# Reading a nanobody interface with a DUF2007 protein

The starting design is a 122-residue nanobody (VHH) that sets all three of its CDR loops against the target, a DUF2007 domain-containing protein from Betaproteobacteria.

Target sequence: MRRVYVATTPLDAYLLRDQLAHAGIDAKVFNEFARGALGDIPCDAAQPQLWVDDEDEARAESVVRDFATRRATAGSRSCRHCGEENPESFELCWNCGAGL

Starting design: QVQLVESGGGSVQPGESLRLSCQASGRDSNLLRMAWYRQAPGKQRELVARIRIDGRTAYGDSAWGRFTISRDNTRNTVYLQMTSLNVEDTAVYYCNGIGLDLDYSGNARLYWGRGTQVTVSS

Modelled complex:
Amino acid sequence: MRRVYVATTPLDAYLLRDQLAHAGIDAKVFNEFARGALGDIPCDAAQPQLWVDDEDEARAESVVRDFATRRATAGSRSCRHCGEENPESFELCWNCGAGL
Amino acid sequence: QVQLVESGGGSVQPGESLRLSCQASGRDSNLLRMAWYRQAPGKQRELVARIRIDGRTAYGDSAWGRFTISRDNTRNTVYLQMTSLNVEDTAVYYCNGIGLDLDYSGNARLYWGRGTQVTVSS
């Protein structure tokens, strides 16, 4: 398996996994919660990583490049209720459901 | 369109345990966040517990230390294990989910189940 992306937010990791799945690429997401106790986060929590099979790497890198370009130009905002980062297009927070 | 179906509700005595299930079905039923809410007669609906697709959880004050939320992403199912039930836990329990809008509007969308009754009485 090869690492193809390091996400800045948990949402970006799962958005990218969904886009890879649409391209027929199975990706695994690794994060700090998978290695440690669930729900116990230090102030420097690890960023989620996406990994694919070696034979999918080249196709995955194309999808990742397009995703990263779109994310670099997109805005985001913090939820006033829970602090989670959301795309500016969201009308409600993906973490807590509060209005944005 | 996602549909949420709760099961596992019923009547129990104080101190007993109960396990609720909620299955998400339909297109794009792989939800970003699933949760349990409850509403007792004459009270506001309140959060009991929530769990994200990455497994991170949060609990409302009424559930802390007694209830455990978990999810099975391969079955698109969320569970609520309730222990040490008391009469104040009597309520309708609702499954809730947050998913993505497929039409690229880029919006999150809420889904609600019909609810399942939990009754704790001696």

Numbering runs sequentially along each chain, without an antibody scheme. In CDR1, L32 rests against the target's L11 and W94. In CDR2, I53 and D54 meet Y14 on a target helix, while R52 forms a salt bridge with target E84, lies against W94 and hydrogen-bonds to N95. CDR3 covers the target's L15 and its loop from S89 to W94, through hydrophobic contacts and backbone hydrogen bonds.

Nothing here was assayed: all structures and effects on binding are a model's predictions. Each design makes one or more swaps in the current lead, initially the starting design, and is compared with it.

## 1. How does I53L + N107A fare?

Result: The design is inferior by the score. In the lead, I53 of CDR2 touches target Y14, and N107 of CDR3 lies along target F90 and E91, hydrogen-bonding to the E91 backbone. Alanine has no side-chain amide to offer, and leucine branches differently from isoleucine. Either could matter, but the variant cannot be placed reliably. Both swaps are dropped.

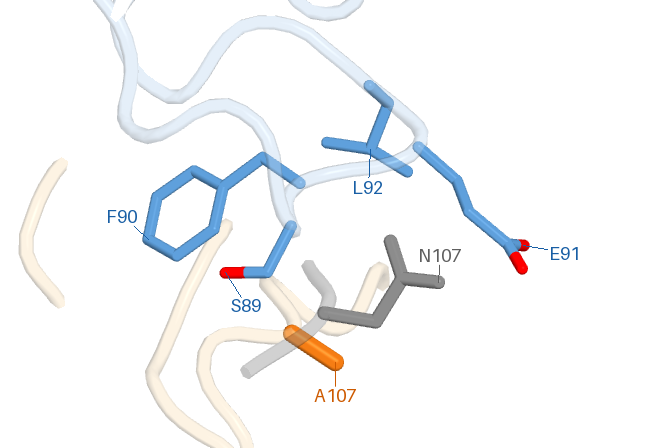
N107A beside target S89, F90, E91 and L92, with the old side chain gray, the new one orange and target residues blue, as in all close-ups. Only one of the repeated predictions is pictured each time, with dashes for its possible hydrogen bonds; some don't hold up in repeat predictions, and the text doesn't count them.

## 2. What comes of D54E + L110I?

Result: The score is about level, so the lead stays. In CDR2, the longer glutamate meets target P10 where aspartate met Y14. In CDR3, isoleucine keeps the contact with target L92 and adds G97. Binder L32 also moves from target L11 to Y14, so contacts seem mostly traded.

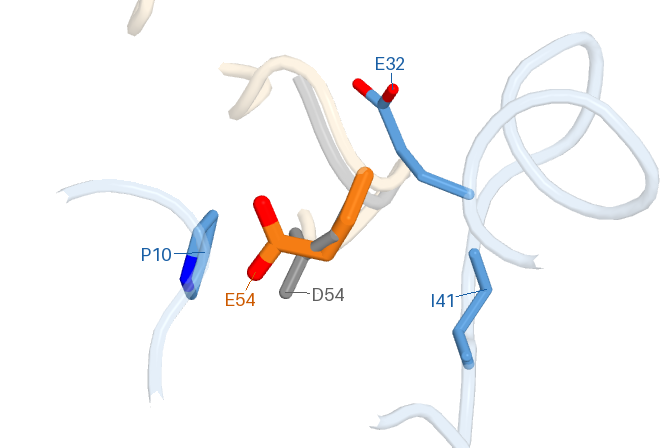
D54E near target P10, E32 and I41, with the old binder laid onto the new pose.

## 3. What does R52P + I53A do in CDR2?

Result: By the score, this design is inferior and is set aside. Proline cannot supply R52's salt bridge to target E84 or its hydrogen bond to N95, and alanine offers target Y14 less surface than isoleucine. These are plausible costs, although no dependable pose emerges to confirm them.

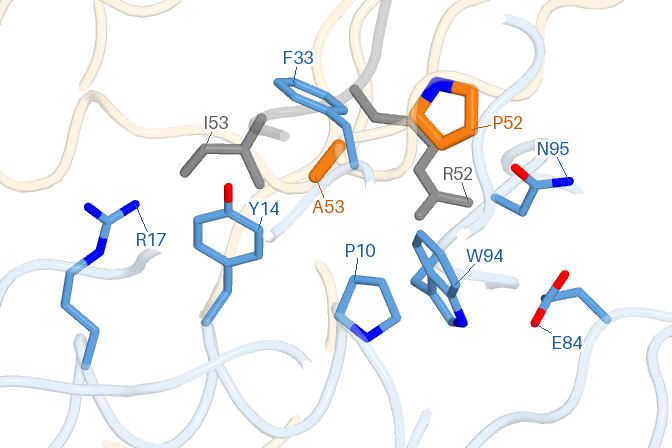
R52P + I53A among target residues including Y14, E84, W94 and N95.

## 4. What happens with R50I alone?

Result: The swap is inferior by the score and is not kept. R50 of CDR2 only grazes target N95, yet with isoleucine the binder's placement becomes uncertain. So light a contact does not explain the loss; the long, charged side chain may also support the binder's own surface.

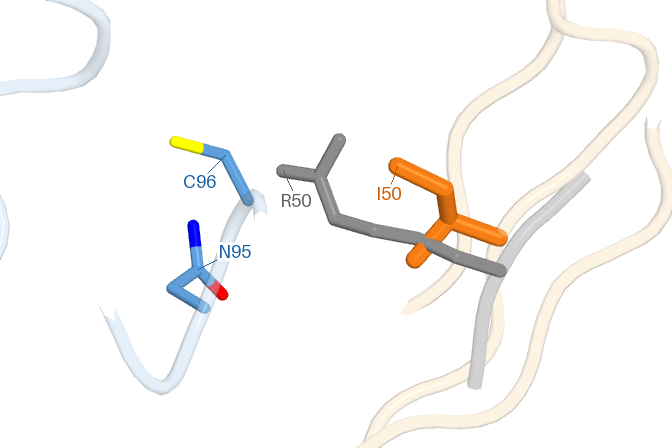
R50I next to target N95 and C96.

## 5. How does L32I + R52M + A108L compare?

Result: The design is inferior by the score, and the lead stands. In CDR1, isoleucine reshapes the contact with target L11 and W94. In CDR2, methionine removes the charge that pairs with target E84. In CDR3, leucine adds bulk where alanine fits against target F90 and L92. Without a trustworthy pose, the effects cannot be separated.

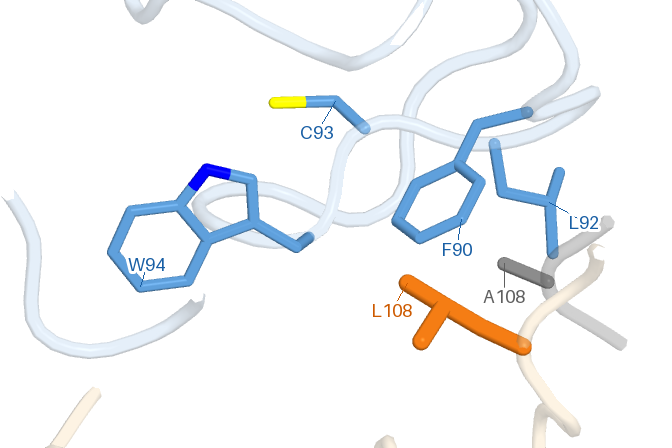
A108L beside target F90, L92, C93 and W94.

## 6. Where does L32R + R56Y land?

Result: It is far inferior by the score and is discarded. Arginine brings a charge to the CDR1 position that lies against hydrophobic target L11 and W94, while tyrosine replaces a CDR2 arginine that only brushes target F33. Burying a charge seems the likelier cost, but the swaps are tested together and the binder finds no convincing position.

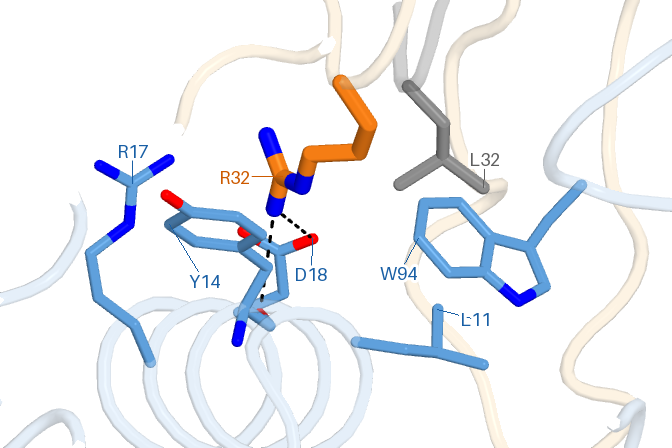
L32R near target L11, Y14, R17, D18 and W94.

## 7. What does L102Y change?

Result: This design is superior by the score and becomes the current lead. Neither leucine nor tyrosine at this CDR3 position touches the target consistently. The one new feature is binder D28 approaching target D18, a pairing of like charges that should not help. The contacts leave the gain unexplained.

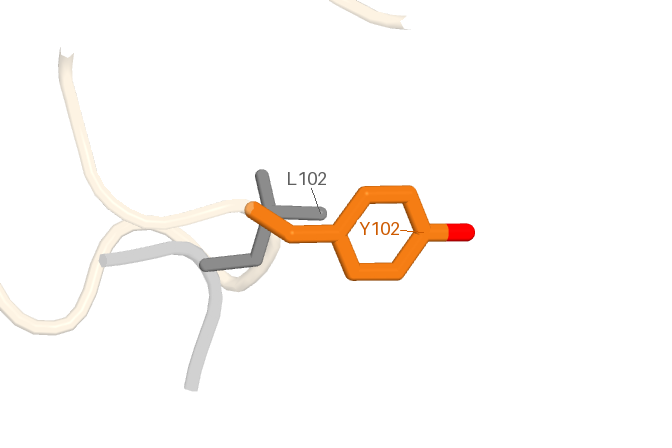
L102Y, with no target residue close enough to be drawn.

## 8. What follows from R33N + G106V + N107Q?

Result: The design is superior by the score, and all three swaps carry forward. In CDR1, N33 hydrogen-bonds to the backbone of target N95, a residue the arginine merely leaned on. In CDR3, V106 gives up glycine's backbone bond to target S89 but gains hydrophobic contact with L15 and F90. Q107 bonds to the backbones of both target S89 and E91 and stays against F90.

The pose shifts as well. Binder L32 gains target P10 and Y14, R50 reaches target C96, and binder D28 leaves target D18, while R52 loses target W94 and I98 loses target L92. A better overall fit is a reasonable inference, with no single swap earning the credit.

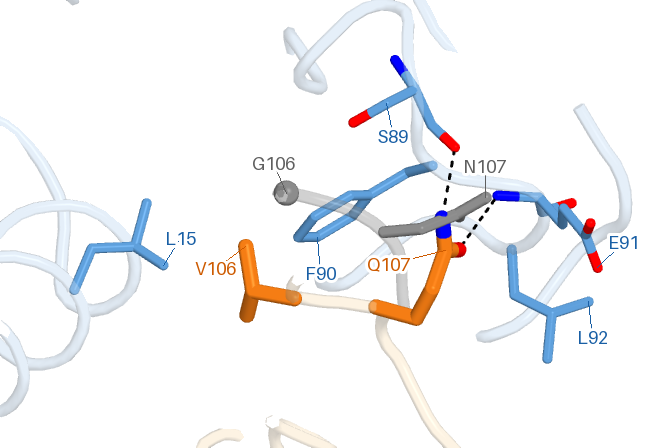
N107Q and G106V beside target L15, S89, F90, E91 and L92.

## 9. What is the effect of L110Q?

Result: The score is essentially unchanged, and the lead keeps leucine. That CDR3 leucine rests on target L92, whereas the polar glutamine only skims L92, C96 and G97. Close hydrophobic contact here appears to be dispensable.

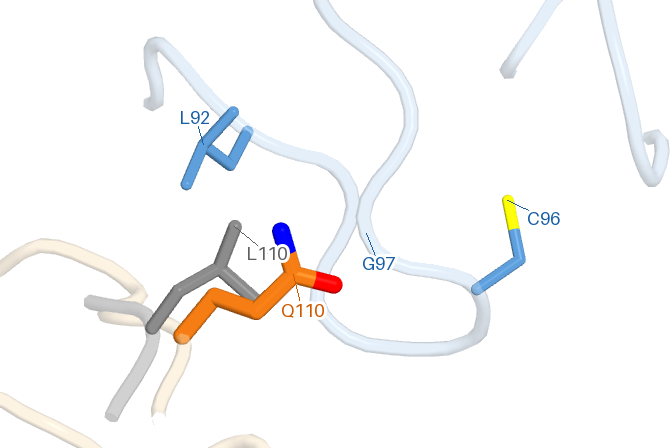
L110Q near target L92, C96 and G97.

## 10. How does CDR2 respond to I53P + G55D?

Result: The design is inferior by the score and goes no further. I53 lies against target P10 and Y14; proline keeps Y14 but exchanges P10 for F33. Position 55 has no lasting contact as either glycine or aspartate. Binder Y102 gains a hydrogen bond to target D18 and L110 reaches target G97, but L32 loses target P10 and L11, and R52 also loses P10. Both swaps restrict the backbone, which may unsettle the fit against the helix.

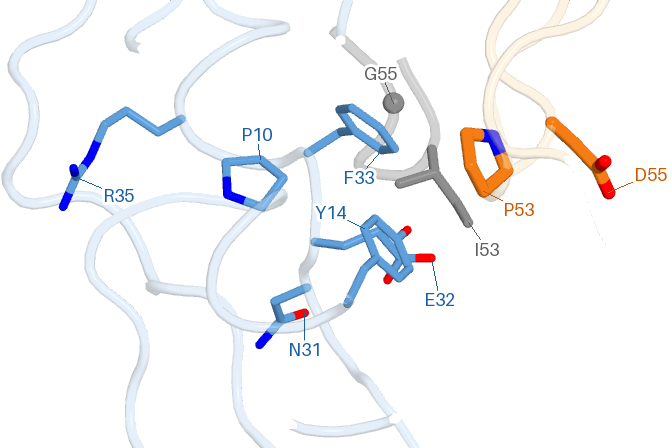
I53P + G55D near target residues including P10, Y14 and F33.

## 11. What does L32M + D54R + L100P bring?

Result: By the score it is far inferior, so the lead holds. L32 of CDR1 touches target P10, L11, Y14 and W94, and L100 of CDR3 touches target L11, Y14, L15 and F90. Flexible methionine and backbone-constraining proline may disturb this hydrophobic center, while arginine reverses the CDR2 charge beside target P10. The pose is too uncertain to show which matters.

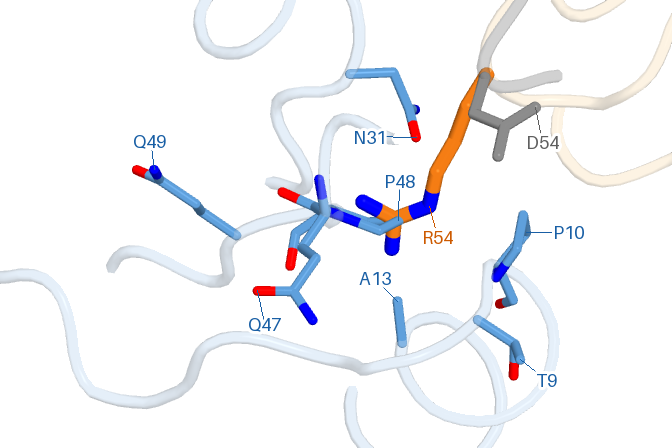
D54R near target residues including P10, N31 and P48, with the variant laid onto the earlier design's pose.

## 12. How does R52L + Q107H turn out?

Result: The pair is far inferior by the score and is dropped. Leucine cannot keep CDR2's salt bridge to target E84, and histidine may not reproduce CDR3's bonds to the backbones of target S89 and E91. Two polar anchors are probably lost together, though the modelled placement is unreliable.

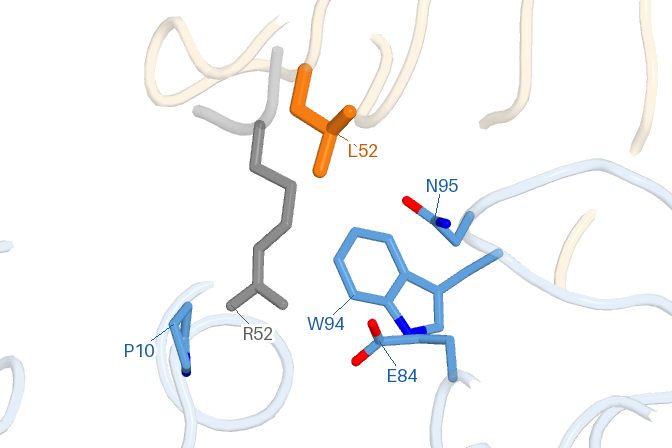
R52L beside target P10, E84, W94 and N95.

## 13. What about D54E + L110V?

Result: Superior by the score, this design becomes the current lead. In CDR2, glutamate keeps aspartate's contact with target P10 and extends to A46 and P48. In CDR3, the smaller valine only lightly meets target L92 and G97. Binder R52 also regains target W94. Glutamate's reach may help, but D54E was part of a level result in design 2, so any benefit may depend on the shifted pose or the accompanying swap.

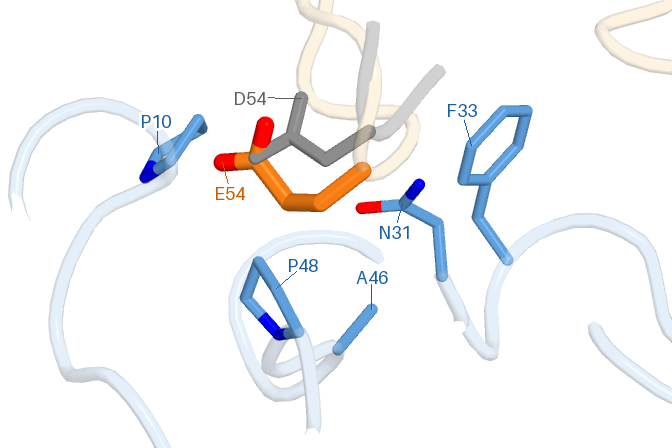
D54E among target P10, N31, F33, A46 and P48.

## 14. What does N33S + I98V do?

Result: The score rates this design superior, and both swaps join the lead. Serine in CDR1 keeps the hydrogen bond to the target N95 backbone and sits against that residue, though asparagine's additional bond is gone. Valine in CDR3 touches target W94 and C96, just as isoleucine did. Binder R50 now settles against target N95, and V110 against target G97. The smaller side chains may let this target loop sit closer.

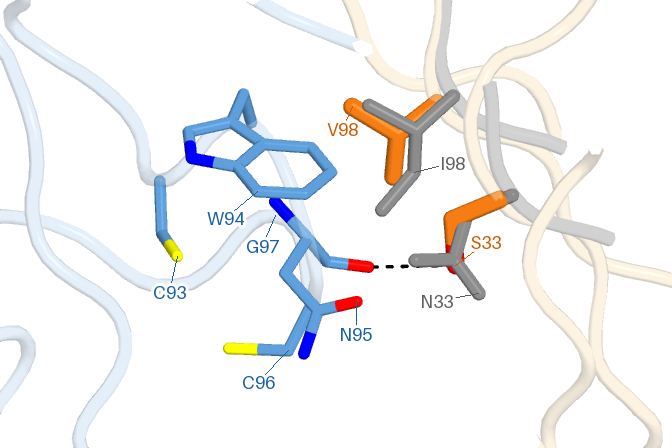
I98V and N33S along the target loop from C93 to G97.

## 15. How does CDR3 take L100I + Y102K?

Result: The design is inferior by the score and is not adopted. Lysine makes a salt bridge with target D18, which the lead's tyrosine now touches. However, isoleucine keeps only target L11 and F90, losing leucine's contact with Y14, and binder V106 loses target L15. The lost hydrophobic contact may outweigh an exposed charge pair, though neither swap is isolated.

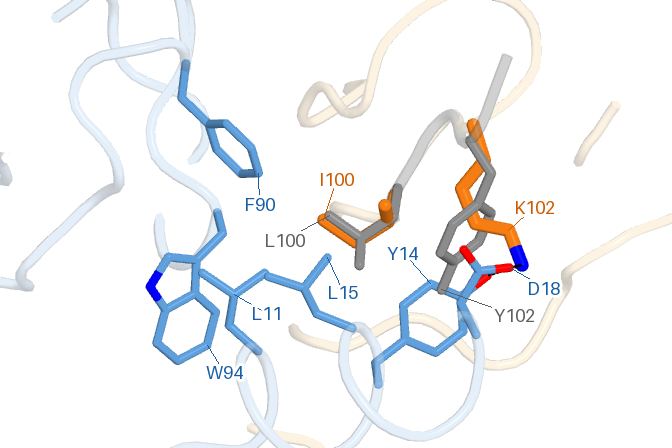
L100I + Y102K near target residues including L11, Y14, D18 and F90.

## 16. What comes of R52H + Q107R?

Result: This design is far inferior by the score, leaving the lead in place. In CDR2, histidine hydrogen-bonds to target N95 but lacks arginine's salt bridge to E84 and contact with W94. In CDR3, arginine just grazes target F90, without glutamine's bonds to the S89 and E91 backbones. Binder R50, I53 and E54 also lose target N95, N31 and A46, respectively. The interface appears to loosen when both anchors go.

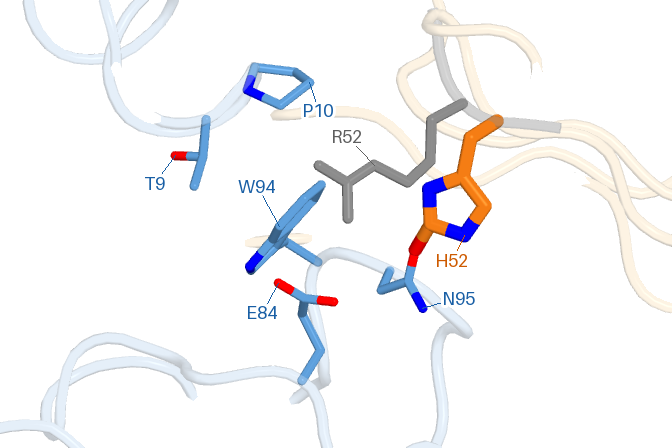
R52H beside target T9, P10, E84, W94 and N95.

## 17. How does R50F + E54R + A108S fare?

Result: It is far inferior by the score, and no swap is kept. In CDR2, phenylalanine cannot make R50's side-chain hydrogen bonds, where the lead bonds to the target N95 backbone, and arginine reverses the charge beside target P10, A46 and P48. In CDR3, serine adds a hydroxyl against hydrophobic target F90 and L92. Each is a possible cost, but no credible pose distinguishes them.

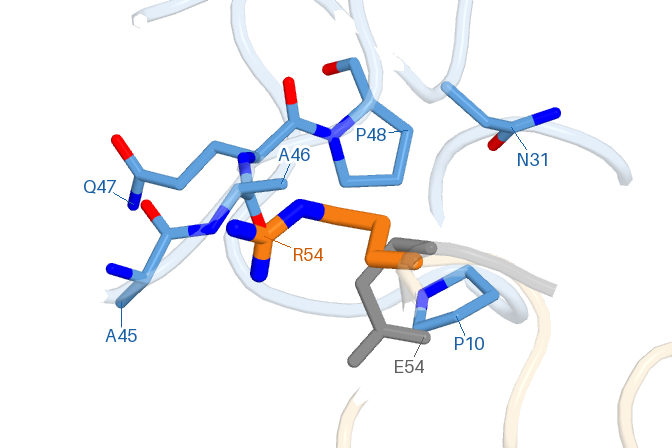
E54R near target residues including P10, A46 and P48, with the variant laid onto the earlier design's pose.

## Which design comes out on top?

Design 14 is the overall best, far superior to the start by the score, with a confidently predicted interface. Relative to the start, it carries R33S + D54E + I98V + L102Y + G106V + N107Q + L110V.

Final design: QVQLVESGGGSVQPGESLRLSCQASGRDSNLLSMAWYRQAPGKQRELVARIRIEGRTAYGDSAWGRFTISRDNTRNTVYLQMTSLNVEDTAVYYCNGVGLDYDYSVQARVYWGRGTQVTVSS

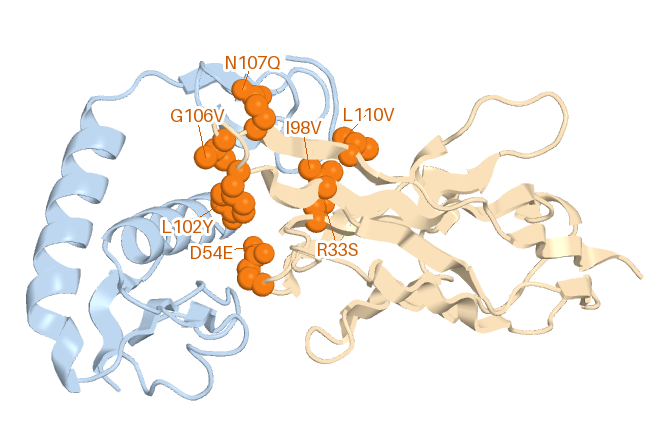
The whole final complex, with the target pale blue, the binder pale orange and side chains that differ from the start as orange spheres.

## What does this target want from a binder?

The predictions favor hydrophobic cover for the target's P10, L11, Y14, L15, F90 and W94. Binder L32 and L100 form its center, supported by I53, V106 and a small A108.

Around that center, they favor polar side chains with the right reach: R52 for target E84, Q107 for the target S89 and E91 backbones, and R50 with a small S33 for the target N95 backbone. Binder V98 suits target W94 and C96, while E54 extends to target P10, A46 and P48. Tyrosine is favored at binder position 102 for reasons that remain unclear, and position 110 tolerates several side chains.

The predictions disfavor replacing binder R50, and every design that replaces R52, L32, I53, L100 or A108 also fares worse. So do those with arginine at 54, proline in these contact loops, or alanine, histidine or arginine at 107. Apart from R50I, these warnings come from combined swaps, so they mark likely sensitive positions without establishing each swap's own cost.